The target was a DUF3168 domain-containing protein from Flavobacteriaceae.

Target sequence: MKKTGGQIEYEIYNLWKDLINEEINGTFYLRGTRPINSDKEDAIISFMTGLDDQMQTGALNINIYVPDIDIGNSNSVKNIARCNELEAFMLQLTENWTVKSEYKFTLGQTINTFEEDDIHQHFVNVKLKYKRLTI

Starting minibinder sequence: SVEGVESVSDVEEIIKELQKMPPEERKAKAKELTSQAFQLLRDLKKKLKAVQASGGSSSEISAIKSKKRTIVFLVQKLFKILKQ

In silico complex, binder last:
């Protein structure tokens, strides 16, 4: 049976939320539900694209936001140690995926970190490719 | 008890013992161990915050972080049993 993007996003969210919530000091959110002025390490899952052939295939992002380190005079810098730690954590989760489900996951690219200048944060970006049987 | 788990080999030993059990007992025990593992992760998170706030040594901080990663590995293995 085929599923919608929202259903796929929610199912993957539920598979991962307990381990992610325990690692970060904030919360793992569905797309669009993170509080605007959060100064916590929050994670966000977003369904990106999908194709519905004999199998459903597509991509999701999981972004983990890390507040920059305040160095005074309205300046801030990347928390490199914490970003690297969260990259390693997510690599562990994705490489040791042991939950059997109708889904097969692969990394869409190397896990890395990007700037989010508008809010003085960086985010660890995890692109997941999924493949799902519909029968 | 999960408090004594320090290494990947400790995790593998736990999983090996679970595999010897009948399916119903294996799943029940895995559920119990998962609950204990999450409680331990919460306790280690609190301990890490306290040690960091009090200026604890880098080796103590590193040991706590290493144990947390090992317990995450344990949880992933337990999930495999619970969700098969």
């Amino acid at each position: 049976m085929k599923k919608t993007g929202g259903q796929i996003e929610y199912e993957i969210y539920n598979l991962w939320k307990d381990l992610i919530n325990e690692e970060i000091n904030g919360t793992f959110y569905l797309r669009g539900t993170r509080p605007i002025n959060s100064d916590k390490e929050d994670a966000i899952i977003s369904f990106m694209t999908g194709l519905d052939d004999q199998m459903q295939t597509g991509a999701l992002n999981i972004n983990i936001y890390v507040p920059d380190i305040d160095i005074g005079n309205s300046n801030s810098v990347k928390n490199i140690a914490r970003c690297n730690e969260l990259e390693a954590f997510m690599l562990q989760l994705t490489e040791n995926w042991t939950v059997k489900s109708e889904y097969k996951f692969t990394l869409g690219q190397t896990i890395n970190t990007f700037e989010e200048d508008d809010i003085h944060q960086h985010f660890v970006n995890v692109k997941l490719k999924y493949k799902r049987l519909t029968i | 008890s999960v408090e004594g788990v320090e290494s990947v080999s400790d995790v593998e030993e736990i999983i090996k013992e679970l595999q010897k059990m009948p399916p119903e007992e294996r799943k029940a025990k895995a559920k119990e161990l998962t609950s204990q593992a999450f409680q331990l992760l919460r306790d280690l998170k609190k301990k890490l915050k306290a040690v960091q706030a009090s200026g604890g040594s880098s080796s103590e901080i590193s040991a706590i972080k290493s144990k947390k990663r090992t317990i995450v590995f344990l949880v992933q293995k337990l999930f495999k049993i619970l969700k098969q």

All structures and effects on binding described here were a model's predictions, plausible perhaps, but never measured.

Trial 1. With F38K, the binder's predicted affinity for the target fell sharply. In the parent, here the starting design, F38 on helix 2 packed against target D18 and L19. The variant could not be placed reliably on the target. Although lysine might have paired with the aspartate, losing a nonpolar surface beside the leucine probably mattered more.

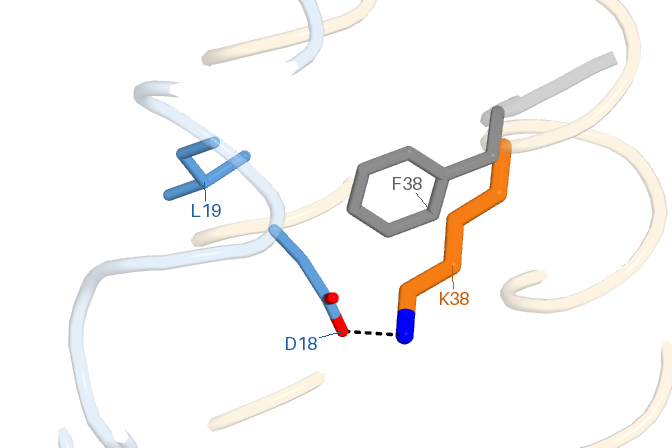
F38K beside target D18 and L19, with the old side chain in gray, the new one in orange and target residues in blue. Each close-up shows one of several predicted models, with close polar atoms joined by dashes; the description keeps to bonds found in a majority of the models.

Trial 2 concerned F38W+K65W. The pair badly hurt predicted binding. Besides enlarging residue 38, it replaced a helix 3 lysine that had formed a salt bridge with target E85. No dependable complex emerged, so the effects of added bulk and lost charge could not be separated.

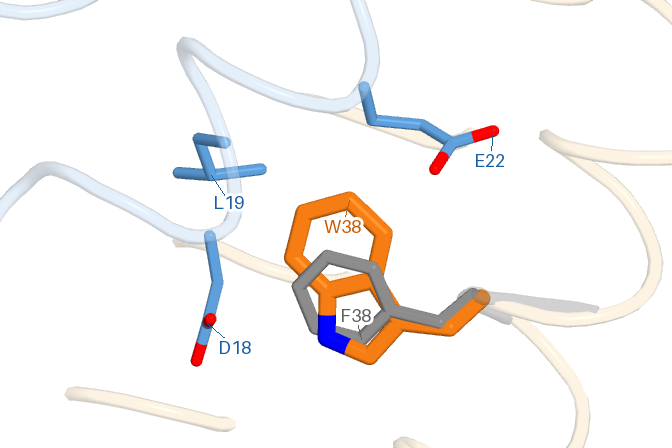
F38W near target D18, L19 and E22, with the variant overlaid on the parent's pose.

Trial 3. Introduced into the binder, R69N+Q76N gave a much poorer computed affinity. On the parent's helix 3, the backbone of R69 hydrogen-bonded to target Q92, while Q76 lay against target L93 and N96 and bonded to their backbone. The variant's position was uncertain. Asparagine may have been too short at 76, but neither change was tested alone.

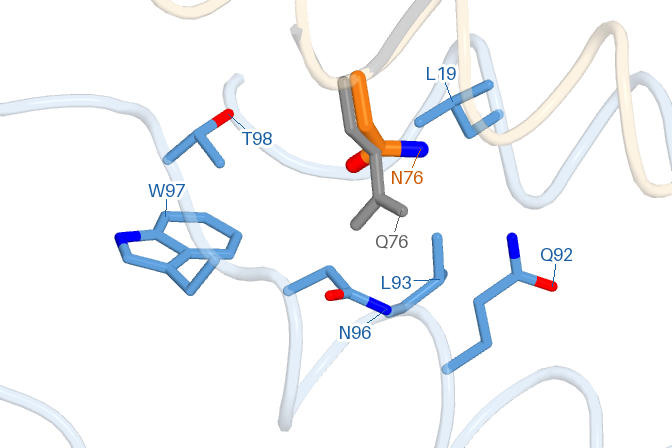
Q76N near target Q92, L93 and N96, with the variant overlaid on the parent's pose.

Trial 4. K68Y+K80L greatly weakened modelled binding. Both lysines sat on helix 3, where K68 grazed target E23 and K80 rested against target T98. These modest contacts did not explain so large a loss, and the variant had no trustworthy pose to inspect.

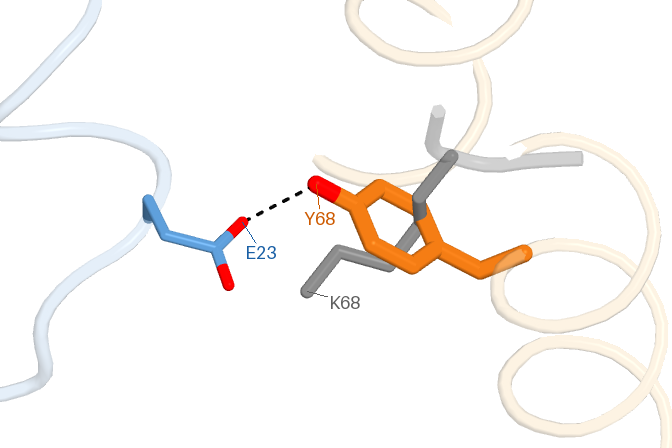
K68Y beside target E23.

Trial 5. Given F38I, the variant was expected to surpass the parent in binding by a wide margin. Isoleucine kept the packing on target D18 but not on L19. Elsewhere, binder K45 gained a hydrogen bond to the backbone of target N21 and packing on E22, and binder K68 bonded to the backbone of target E22. Binder F73 lost its contact with target N96. The smaller hydrophobic side chain may have let the helices settle more favorably. This variant became the parent.

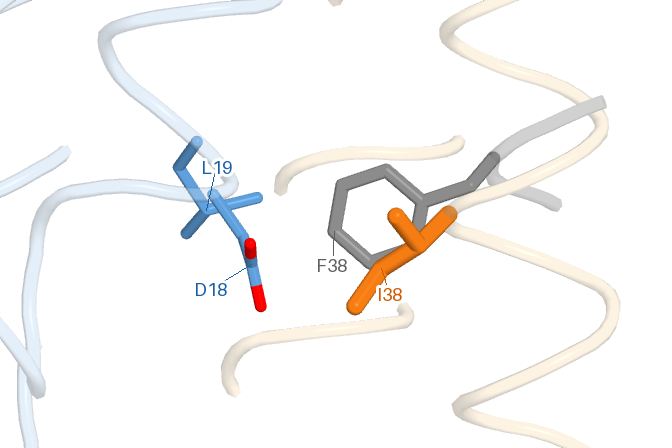
F38I beside target D18 and L19.

Trial 6. With K45Y+K80H, predicted affinity fell. K45, on helix 2, had hydrogen-bonded to the backbone of target N21 and I24 and packed on E22. The binder now sat differently, and Y45 found no lasting contact. Residue 80 only skimmed the target, at T98 before and E23 afterward. The lost K45 bonds seemed the likelier cause.

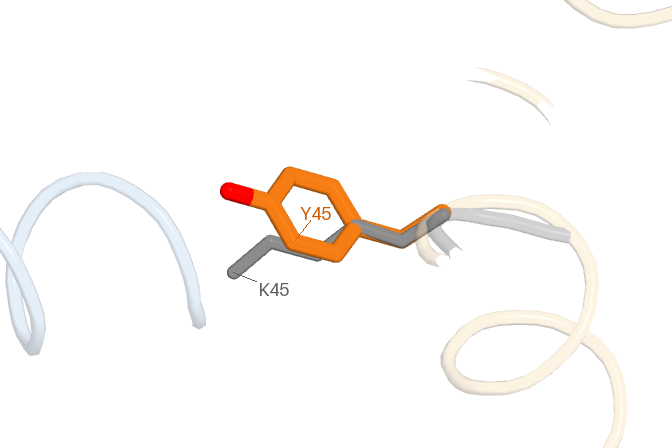
K45Y, with the parent overlaid on the variant's pose and no target residue near enough to draw.

Trial 7 turned to K45L. It severely hurt predicted binding. The binder shifted to another pose, where leucine merely brushed target N14, L15 and D18. Leucine offered a hydrocarbon surface but no side-chain hydrogen-bond donor, which suggested that the lysine's amino group had helped hold the binder in place.

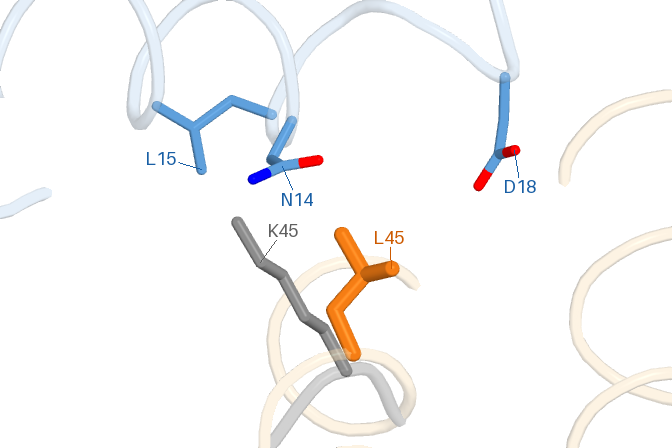
K45L near target N14, L15 and D18, with the parent overlaid on the variant's pose.

Trial 8. Introduced together, F79R+K83M improved the computed affinity. On helix 3, F79 had packed against target W97. Arginine instead formed a salt bridge with target D18, bonded to the backbone of L15 and lay against T98. Binder residue 83 went from touching target T98, V99 and K100 to touching only K100. The arginine's polar contacts could have helped, as could removing a positive charge beside a target lysine. Both changes were carried forward.

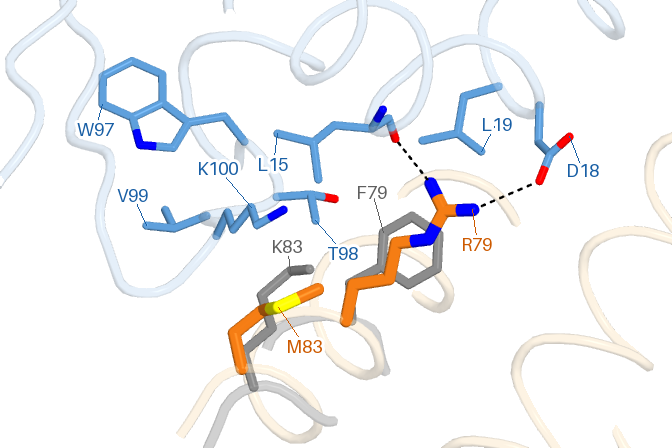
F79R+K83M with target L15, D18, W97, T98 and K100.

Trial 9. K65N weakened modelled binding. The lysine's packing and salt bridge with target E85 disappeared, and the short, neutral asparagine made no stable contact in their place. Binder K68 traded its bond to the backbone of target E22 for a salt bridge with E23, and binder Q76 lost a bond to the backbone of target Q92. Position 65 appeared to need reach and positive charge.

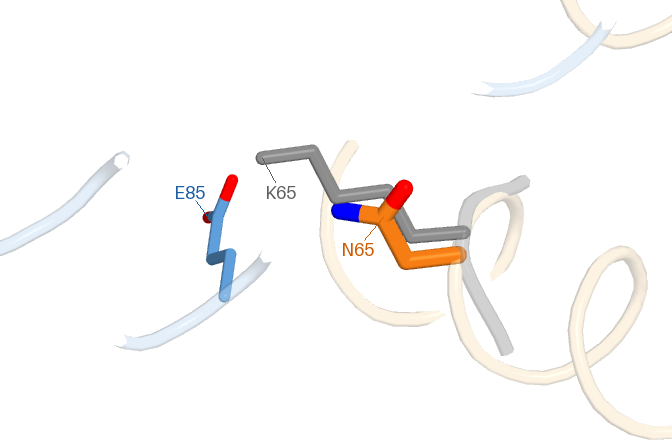
K65N beside target E85.

Trial 10. Given K45Q+V75L, the variant was expected to bind far less well than the parent. K45 had held the target backbone at N21 and I24, and V75 on helix 3 had packed against target L19. The variant had no reliable placement. The loss fitted the earlier replacements of K45, although crowding by the larger leucine could also have contributed.

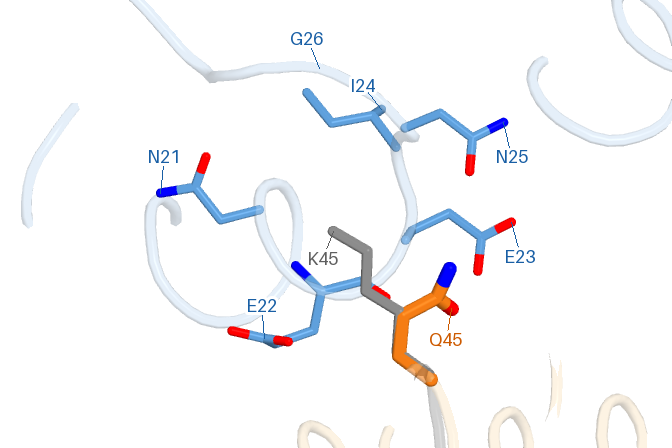
K45Q near target N21, E22 and I24, with the variant overlaid on the parent's pose.

Trial 11. With Q76L+M83F, predicted affinity rose. Q76 had hydrogen-bonded to the backbone of target Q92, L93 and N96. Leucine gave up those bonds, packed against the same residues and also reached target W16 and L19, a largely nonpolar patch that plausibly suited it. F83 kept the contact with target K100 and added V99. Broader hydrophobic packing was a likely explanation, though neither change could be credited alone. The pair joined the parent.

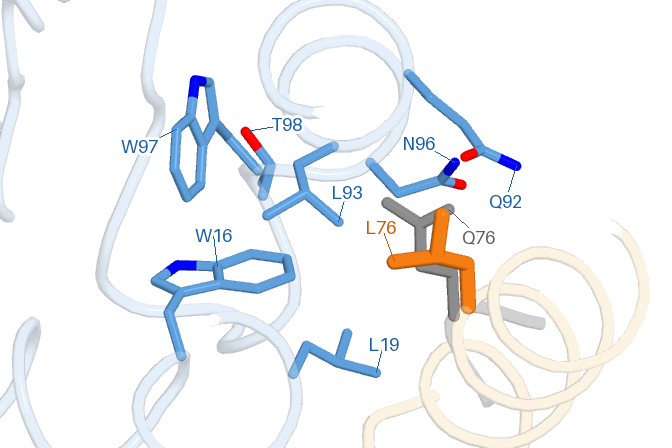
Q76L among target W16, L19, Q92, L93 and N96.

Trial 12 took up K45E+K80Y. The combination was very damaging to predicted binding. In this parent, K80 packed on and hydrogen-bonded to target N96, while K45 still held the target backbone. No credible pose was found for the variant. Glutamate could not donate the lysine's hydrogen bonds and may have been repelled by target E22, while the tyrosine's share remained unknown.

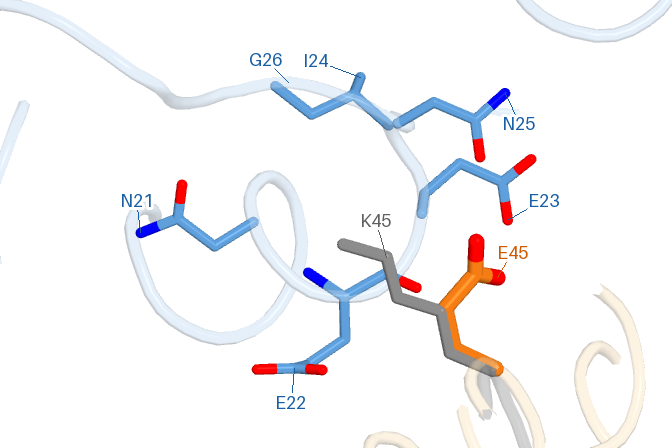
K45E near target N21, E22, E23 and I24, with the variant overlaid on the parent's pose.

Trial 13. Introduced alone, R42D severely compromised the computed affinity. R42, on helix 2, had formed a salt bridge with target E22. Aspartate still touched that glutamate and bonded to it through its own backbone, but brought like charges together. New contacts from binder L76, R79 and F83 to target W97, D18 and S101, respectively, did not compensate. Turning attraction into repulsion probably accounted for the loss.

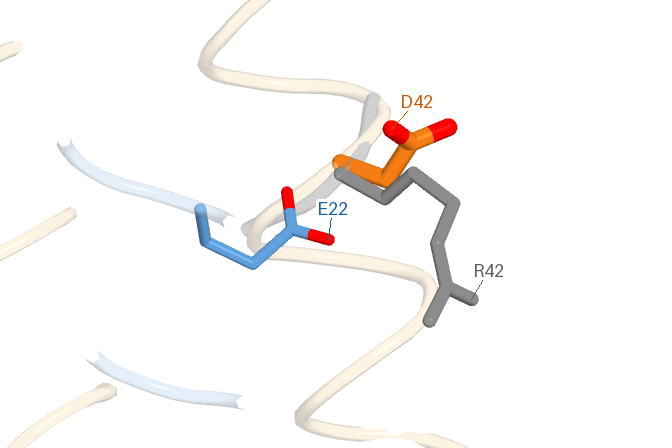
R42D beside target E22.

Trial 14. K68I+F83K weakened modelled binding drastically. K68 had bonded to the backbone of target E22, and F83 had packed against target V99 and K100. The variant's arrangement was unresolved. Losing the hydrogen-bond donor at 68 and restoring a positive charge near target K100 were both possible causes.

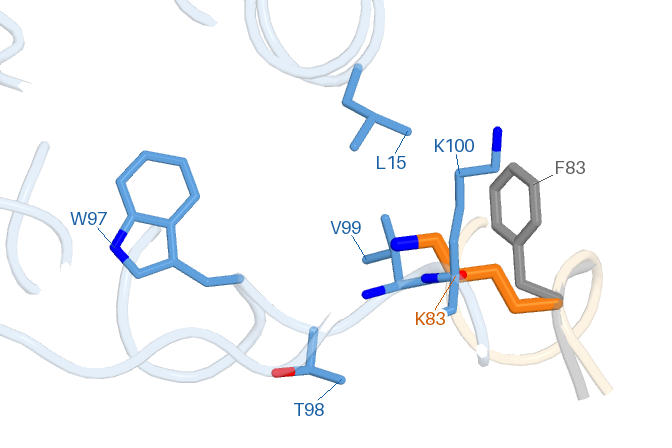
F83K near target T98, V99 and K100, with the variant overlaid on the parent's pose.

Trial 15. Given I38A+F83I, the variant was expected to fall far short of the parent in binding. Both changes shrank side chains that had packed on the target, I38 against D18 and F83 against V99 and K100. Too little packing surface may have remained, but there was no convincing complex in which to check this.

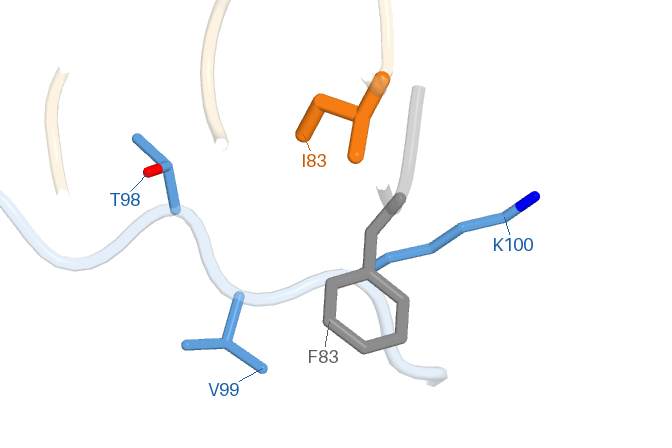
F83I beside target T98, V99 and K100.

Trial 16. With R69P, predicted affinity stayed about where it was. Residue 69 hydrogen-bonded to target Q92 through its backbone both before and after, which may explain why the arginine was dispensable, even though proline often strains a helix. Binder I38 gained packing on target L19, while binder L41 and K68 lost their respective packing and hydrogen bond with target E22. The parent was retained.

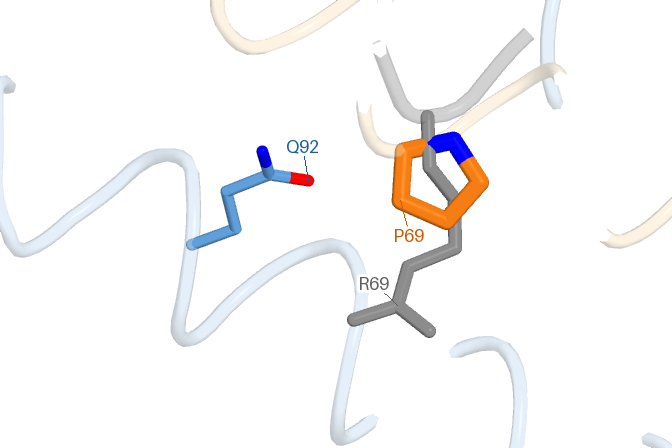
R69P beside target Q92.

The best design overall came from trial 11 and carried F38I+Q76L+F79R+K83F relative to the start, which it far outranked in predicted binding.

Final sequence: SVEGVESVSDVEEIIKELQKMPPEERKAKAKELTSQAIQLLRDLKKKLKAVQASGGSSSEISAIKSKKRTIVFLVLKLRKILFQ

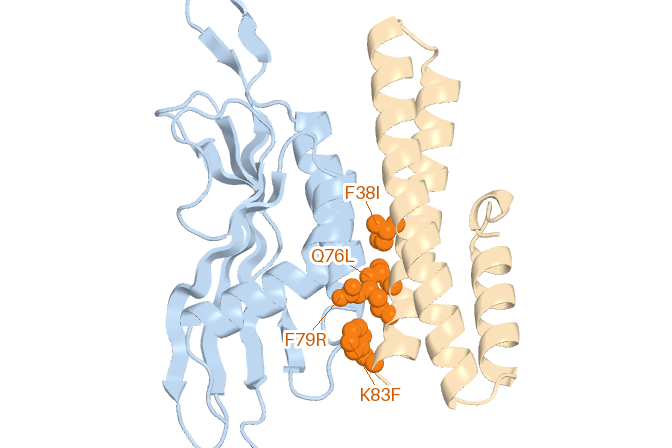
The whole final complex, with the target in pale blue, the binder in pale orange and the side chains that differ from the start as orange spheres.

The predictions favored a binder whose helices 2 and 3 met the target's acidic residues and exposed backbone with long, positively charged side chains. Single changes supported R42 against target E22, K65 against target E85, and K45 donating hydrogen bonds to the backbone of target N21 and I24. They also favored a medium-sized hydrophobic residue at binder position 38, where isoleucine did much better than phenylalanine.

Paired changes gave less direct support for leucine at binder position 76 against target W16, L19 and L93, arginine at 79 reaching the backbone of target L15, and phenylalanine at 83 against target V99 and K100. Binder L41, V72 and V75 added packing, and K68 and K80 added hydrogen bonds, although their individual importance was not established. Position 69 seemed to contribute mainly through its backbone. The predictions argued against placing an acid beside target E22, putting a lysine at binder position 38, or giving up the lysines at 45 and 65.